# Antibody Fv design against a ribosomal L7Ae/L30e/S12e/Gadd45 family protein from Eubacteriales

Target sequence: MDNRLLSLLGIARRAGKLCLGSDAVQETALKGGCPLILFASDLSPRTARTVLAAAAKGNVETATLRENMDEIGCAIGKRTGVIAVNDKGFAKKLLALNAED

Starting Fv, numbered sequentially along each chain: VH: DVQLQESGPSLVKPSQTLSLTCSVTGDSISRHPWSWIRKFPGNRLEYMGFVRPDGSAYYNPSLKSRISITRDTSKNQYYLDLNSVTTEDTATYYCANYQLDYWGQGTLVTVSA VL: DIVLTQSPATLSVTPGNSVSLSCRASQSVFIFLHWYQQKSHESPRLLIKYADDRESGIPSRFSGSGSGTDFTLSINSVETEDFGMYFCQQSKSSHGTFGGGTKLEIK

The two are predicted to dock like this:
Amino acid sequence: MDNRLLSLLGIARRAGKLCLGSDAVQETALKGGCPLILFASDLSPRTARTVLAAAAKGNVETATLRENMDEIGCAIGKRTGVIAVNDKGFAKKLLALNAED
Amino acid sequence: DVQLQESGPSLVKPSQTLSLTCSVTGDSISRHPWSWIRKFPGNRLEYMGFVRPDGSAYYNPSLKSRISITRDTSKNQYYLDLNSVTTEDTATYYCANYQLDYWGQGTLVTVSA
Amino acid sequence: DIVLTQSPATLSVTPGNSVSLSCRASQSVFIFLHWYQQKSHESPRLLIKYADDRESGIPSRFSGSGSGTDFTLSINSVETEDFGMYFCQQSKSSHGTFGGGTKLEIK
Repeated sequence: MDNRLLSLLGIARRAGKLCLGSDAVQETALKGGCPLILFASDLSPRTARTVLAAAAKGNVETATLRENMDEIGCAIGKRTGVIAVNDKGFAKKLLALNAED
Repeated sequence: DVQLQESGPSLVKPSQTLSLTCSVTGDSISRHPWSWIRKFPGNRLEYMGFVRPDGSAYYNPSLKSRISITRDTSKNQYYLDLNSVTTEDTATYYCANYQLDYWGQGTLVTVSA
Repeated sequence: DIVLTQSPATLSVTPGNSVSLSCRASQSVFIFLHWYQQKSHESPRLLIKYADDRESGIPSRFSGSGSGTDFTLSINSVETEDFGMYFCQQSKSSHGTFGGGTKLEIK
């Protein structure tokens, strides 16, 4: 697997540091926040707006991945468009990898 | 309600460091990211960067190593340092929250010999 | 960098008439496009977030539309307090960029 971001996402999933799916991520954002929320590139506008409203209330940093839900599903074992990263170390590394060309 | 107020010198000489303070009331700066934005003469806005709750920062690549954004949670303040300024850095500087829905009043900084 | 191009640069309108302001992105920003109003000697004011989501307290005469690269801010029945500068801003990249602005002025 040549995708370093997806590989790290898989590691973070196995470490129990990810929260997956729109409803769970919204709850996390509203209950005290988290270091980072990630969106798949093909997330529907309706779902994106709903999660972004929760992220704004929790003042949570967000980023959009170049990878789509299918690619994410292959990497972490569950197809999802919305991920909360509950660890500062993973969040920092994921942000750095997402900023690379 | 969240309120932000910029403070610092209104005049800075070329080659010096521009240093500004944002004082925040109604919210804790340790809970979420906080931003700096500037507006040049001629109405061009530039996003400068933000500081995260853990003290790390994101910087606009156009400002490269000239910029530093830091915070002091005990004073509920965060700071902008911009090194090696030129007259092209003359602008109104704003602090704002990460979501950019709360802005300070802005402070004009003129860089002149 | 994602470049946002606003047009027209200046728009003269008689109060009561409706206008549309354009913002075009150099690459897709999906829905991460926001609109701000800035009057003289004031800070920017958020009007529309995420292309079409009107901020709380903003009059219904303001509406946004578009996705991807082409976005529009519409003001139905312009009022005298609406004159000023309007900026679009994208937040797809971490250092969100602003458009060059459209000045809305009385005709």

All structures and binding outcomes here were computational predictions, and none was measured.

## Step 1: VH Y98E

In the starting design, which served as the first reference, Y98 in CDR-H3 packed against target E61. Replacing it with glutamate had a negative predicted effect, and the mutation was dropped. The variant had no reliable pose, so its contacts could not be read. Losing the tyrosine's packing probably hurt, and an acid beside E61 may have added repulsion.

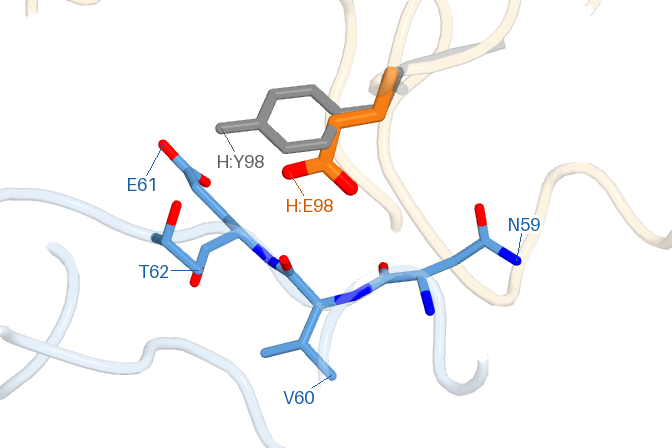
VH Y98E overlaid on the reference pose near target N59, V60, E61 and T62, with the old side chain in gray, the new one in orange and the target in blue. In every panel, a dashed line is a polar contact in that particular model; the text goes by what most predictions agree on, which may be fewer bonds.

## Step 2: VH R52N

R52 in CDR-H2 lay against target E61 and formed a salt bridge with it. The predicted effect of asparagine was negative, so R52 stayed. Again the complex could not be modelled with confidence. A short, neutral amide cannot supply arginine's reach or charge, which was the likely cost.

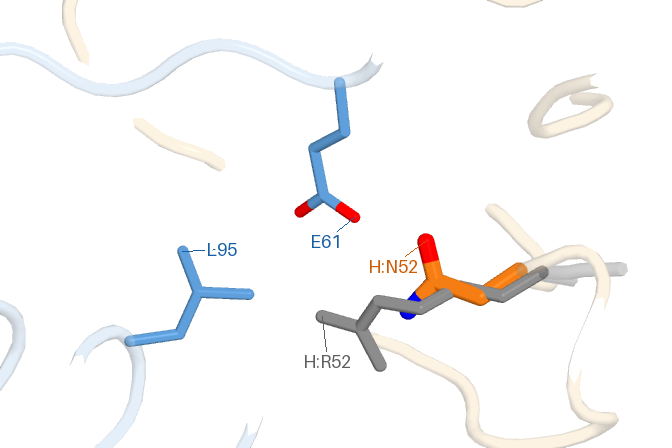
VH R52N overlaid on the reference pose, with target E61 and L95.

## Step 3: VH P33M

P33 in CDR-H1 only grazed target N59. Methionine here had a large positive predicted effect, and this variant became the reference. M33 packed against target V60 and E61, while the neighbouring VH H32 gained a hydrogen bond to N59. The long, flexible side chain apparently covered surface that the compact proline ring could not reach.

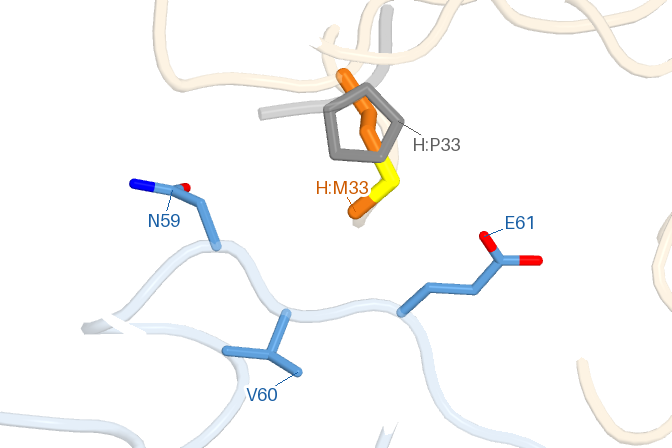
VH P33M with target N59, V60 and E61.

## Step 4: VH H32R

H32 in CDR-H1 both packed against target N59 and hydrogen-bonded to it. With arginine the predicted effect was neutral, and the reference was unchanged. R32 kept the packing without the hydrogen bond, suggesting that this bond contributed little and that the position tolerated another large polar residue.

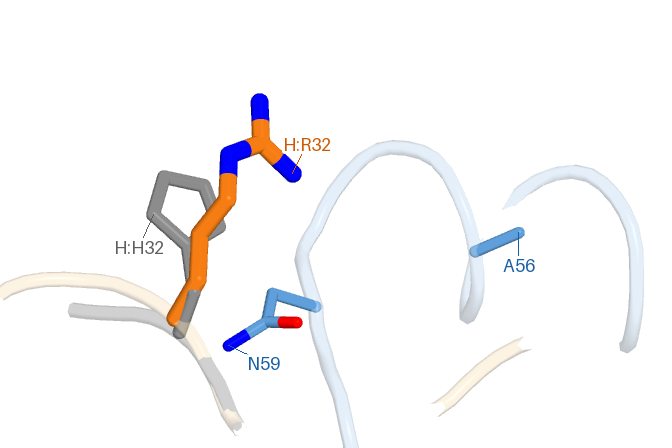
VH H32R with target A56 and N59.

## Step 5: VH H32Q, F50R and R52H

Three VH residues changed together: H32, which contacted target N59, and the CDR-H2 pair F50 and R52, which met target E61 through packing and a salt bridge, respectively. The predicted effect was strongly negative, and all three mutations were discarded.

Q32 rested on N59 without a hydrogen bond. R50 took over the salt bridge to E61 and H52 hydrogen-bonded to it, but VH M33 lost contact with target V60. More polar partners for E61 seemingly did not make up for the lost packing, although no single mutation could be blamed.

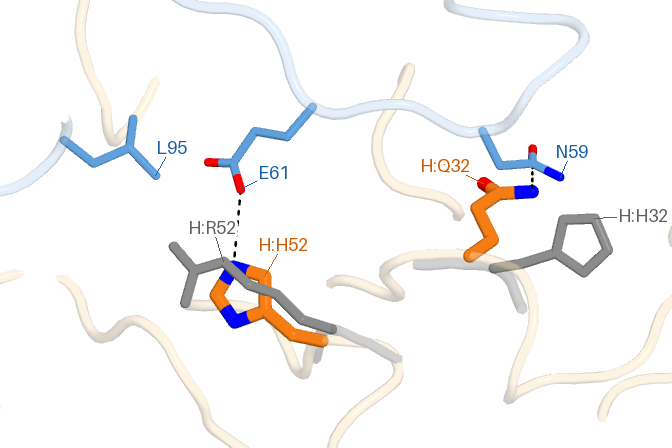
VH H32Q and R52H with target N59, E61 and L95.

## Step 6: VH Y98F

This mutation removed only the hydroxyl from Y98, whose side chain lay on target E61. It had a large negative predicted effect and was not kept. No dependable pose emerged. The result suggested that an aromatic ring alone was insufficient, though the reference's contacts showed no hydrogen bond that would explain the need for the hydroxyl.

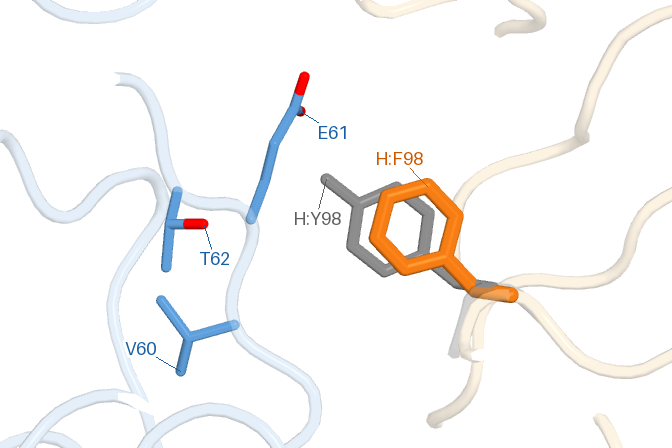
VH Y98F with target V60, E61 and T62.

## Step 7: VL H95P

H95 in CDR-L3 had no consistent contact with the target. The predicted effect of proline was positive, making this variant the reference. P95 made no steady contact either, but VH Y98 gained a hydrogen bond to the backbone of target T62, and VL K92 now packed against target T64. Proline restricts the backbone, so it may have held CDR-L3 in a shape that seated nearby residues better.

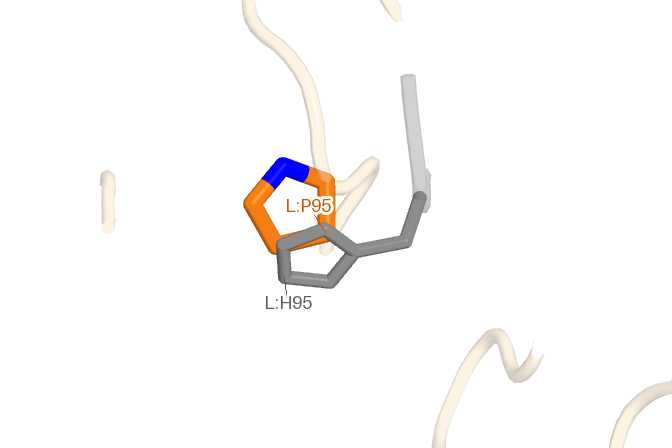
VL H95P, with no target residue near enough to be drawn.

## Step 8: VH M33P

M33, packed against target V60 and E61, was returned to proline. The predicted effect was strongly negative, so methionine remained. P33 again only brushed target N59, and VH Y98 lost its hydrogen bond to the target T62 backbone. This mirrored step 3 and suggested that M33 supported its neighbours as well as making its own contacts.

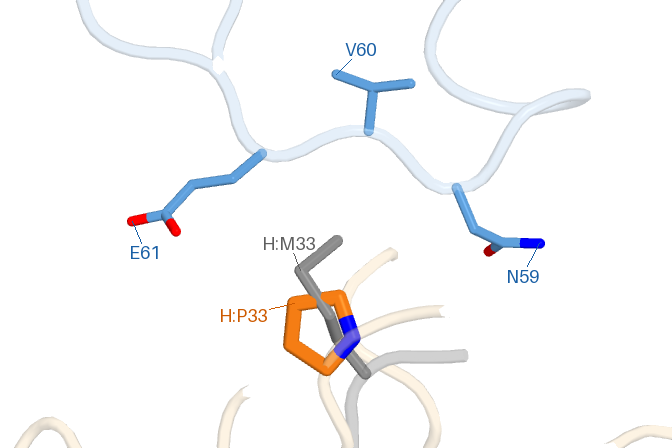
VH M33P with target N59, V60 and E61.

## Step 9: VL D52I

D52 in CDR-L2 formed a salt bridge with target R49. Isoleucine had a positive predicted effect and was carried into the reference. I52 packed against R49, and the adjacent VL D53 picked up the salt bridge. Arginine has a hydrocarbon stem as well as a charged tip, and the new arrangement probably gave each a suitable partner.

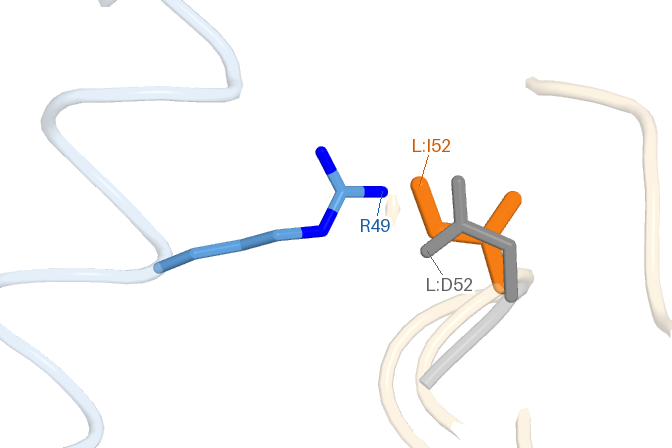
VL D52I with target R49.

## Step 10: VL I31F

I31 in CDR-L1 rested on target P45 and R49. For phenylalanine the predicted effect was negative, and I31 was retained. F31 touched P45, A48, R49 and L52 on the target helix, but VL F30 lost target A48 and VL F32 lost target F39. The larger ring seemed to gain its contacts by displacing its neighbours.

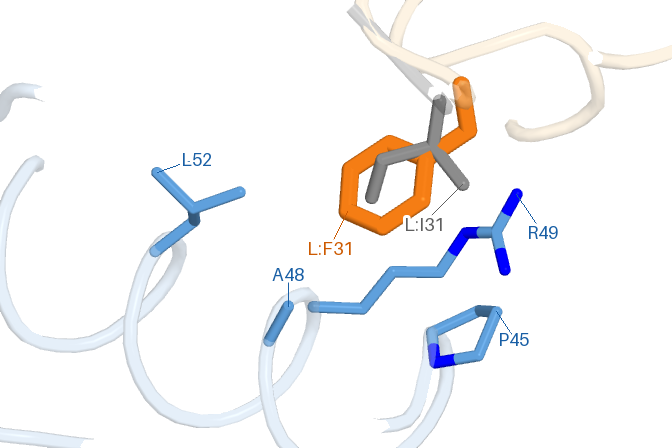
VL I31F with target P45, A48, R49 and L52.

## Step 11: VH D54N with VL F30Y and F32L

VH D54 in CDR-H2 formed a salt bridge with target K88. In CDR-L1, F30 packed against target P45 and A48, and F32 against target F39 and L52. Together the three mutations had a neutral predicted effect, and none was adopted.

Y30 kept the packing and added hydrogen bonds to the backbone of target L43 and S44. Meanwhile, N54 scarcely reached K88, and VL L32 made only glancing contact with target L52 and T64. Gains and losses may have cancelled, but the mutations were not tested separately.

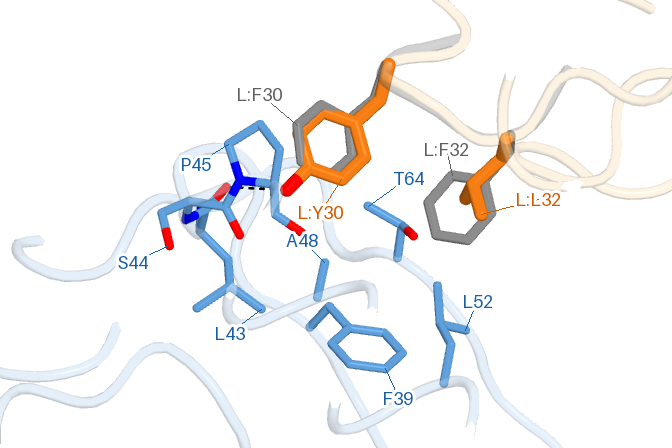
VL F30Y and F32L with target F39, L43, S44, P45, A48, L52 and T64.

## Step 12: VH R31S and Y98K with VL F30S

VH R31 in CDR-H1 lightly touched target N59, VH Y98 lay on target E61, and VL F30 covered target P45 and A48. The combined predicted effect was negative, leaving the reference as it was.

S31 made a backbone hydrogen bond to N59, but neither K98 nor S30 held a steady target contact. VH M33 also lost target V60, and VH F50 lost E61. Removing two aromatic side chains probably outweighed the new bond, though this step could not apportion the loss.

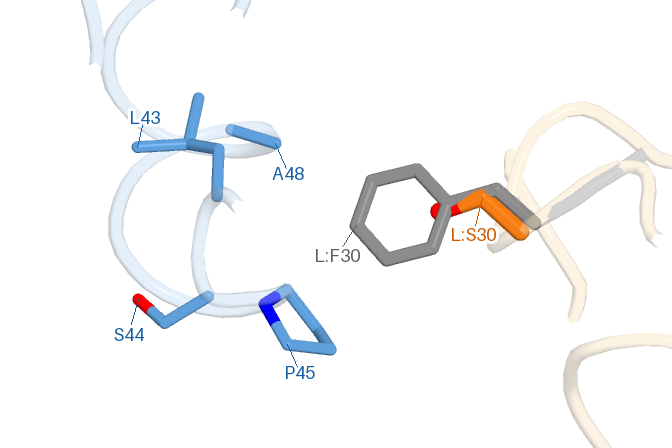
VL F30S with target L43, S44, P45 and A48.

## Step 13: VH Y98K

Here the lysine substitution was made alone, replacing the tyrosine that packed against target E61. Its predicted effect was negative, and Y98 stayed. Despite its complementary charge, K98 did not settle on the target. The M33 contact with target V60 and the F50 contact with E61 disappeared as in step 12, so this mutation was enough to cause those VH losses. Since glutamate and phenylalanine had also fared worse, the site appeared to need tyrosine's combination of ring and hydroxyl.

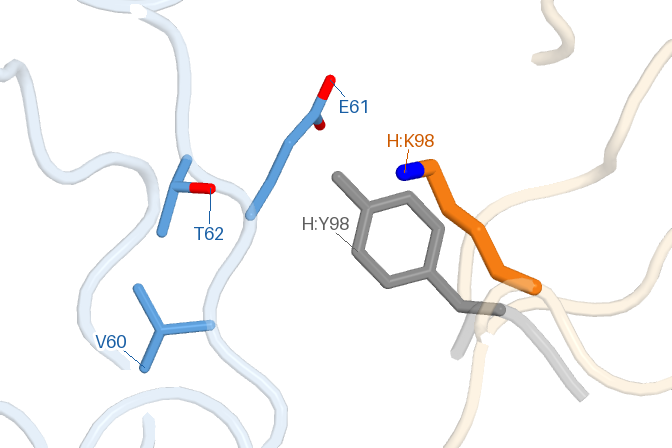
VH Y98K with target V60, E61 and T62.

## Step 14: VL F32W

F32 in CDR-L1 sat against target F39 and L52. Tryptophan produced a large negative predicted effect and was rejected. W32 kept F39 but exchanged L52 for target A48, which VL F30 no longer touched. As with VL I31F, extra bulk probably disrupted the way these adjacent residues shared the surface.

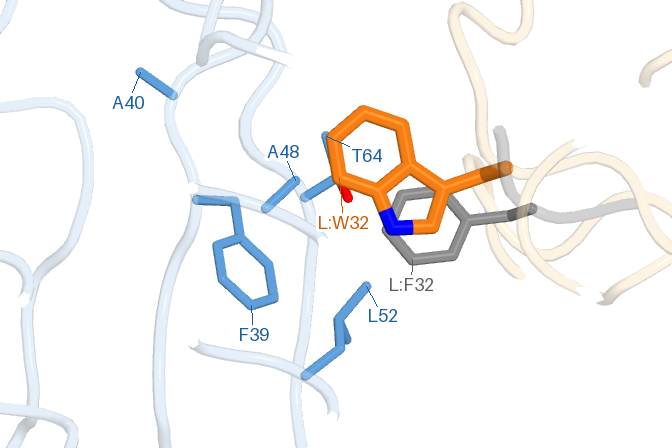
VL F32W with target F39, A40, A48, L52 and T64.

## Step 15: VH H32R with VL K92I and S93R

VH H32 packed against and hydrogen-bonded to target N59. In CDR-L3, K92 lay on target T64, while S93 had no stable target contact. The predicted effect of the three mutations was positive, and the variant became the reference.

R32 kept both interactions with N59, and I92 still packed against T64. R93 hydrogen-bonded to the T64 backbone and lay along target R66, despite their like charges. H32R alone had been neutral in an earlier reference, so the CDR-L3 pair was the likelier source of the gain, but neither VL mutation was isolated.

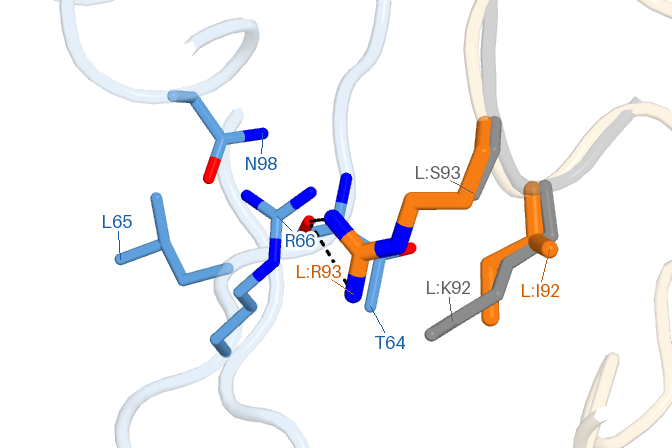
VL K92I and S93R with target T64, L65, R66 and N98.

## Resulting design

The step 15 variant was the best overall, with a confidently modelled interface and much better predicted binding than the start. It carried VH H32R and P33M, and VL D52I, K92I, S93R and H95P.

Final sequence: VH: DVQLQESGPSLVKPSQTLSLTCSVTGDSISRRMWSWIRKFPGNRLEYMGFVRPDGSAYYNPSLKSRISITRDTSKNQYYLDLNSVTTEDTATYYCANYQLDYWGQGTLVTVSA VL: DIVLTQSPATLSVTPGNSVSLSCRASQSVFIFLHWYQQKSHESPRLLIKYAIDRESGIPSRFSGSGSGTDFTLSINSVETEDFGMYFCQQSIRSPGTFGGGTKLEIK

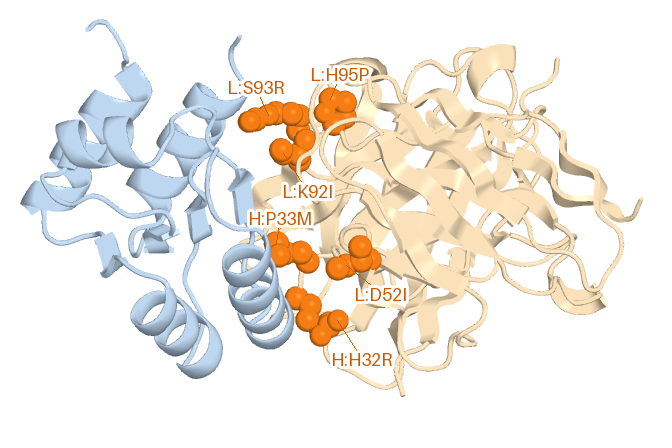
The final complex, with the target in pale blue, the Fv in pale orange and side chains that differ from the start as orange spheres.

## What the predictions favor against this target

Around target N59 to E61, the predictions favored close packing together with one salt bridge: methionine at VH 33, tyrosine at VH 98, and the retained VH F50 and R52. Histidine or arginine at VH 32 suited N59. The changes to avoid were proline at VH 33, glutamate, phenylalanine or lysine at VH 98, and asparagine at VH 52.

Target P45, A48, R49, L52 and F39 were well served by hydrophobic residues of matched size, namely VL F30, I31 and F32, with VL Y50 also on L52. Enlarging VL 31 or 32 was disfavored. Target R49 preferred isoleucine at VL 52, with VL D53 supplying the opposite charge.

Near target T64 and R66, the models favored proline at VL 95, probably for loop shape, and supported VL I92 and R93 as part of a combination. Throughout, additional contacts at one position did not improve predicted binding when they cost the neighbouring residues their packing.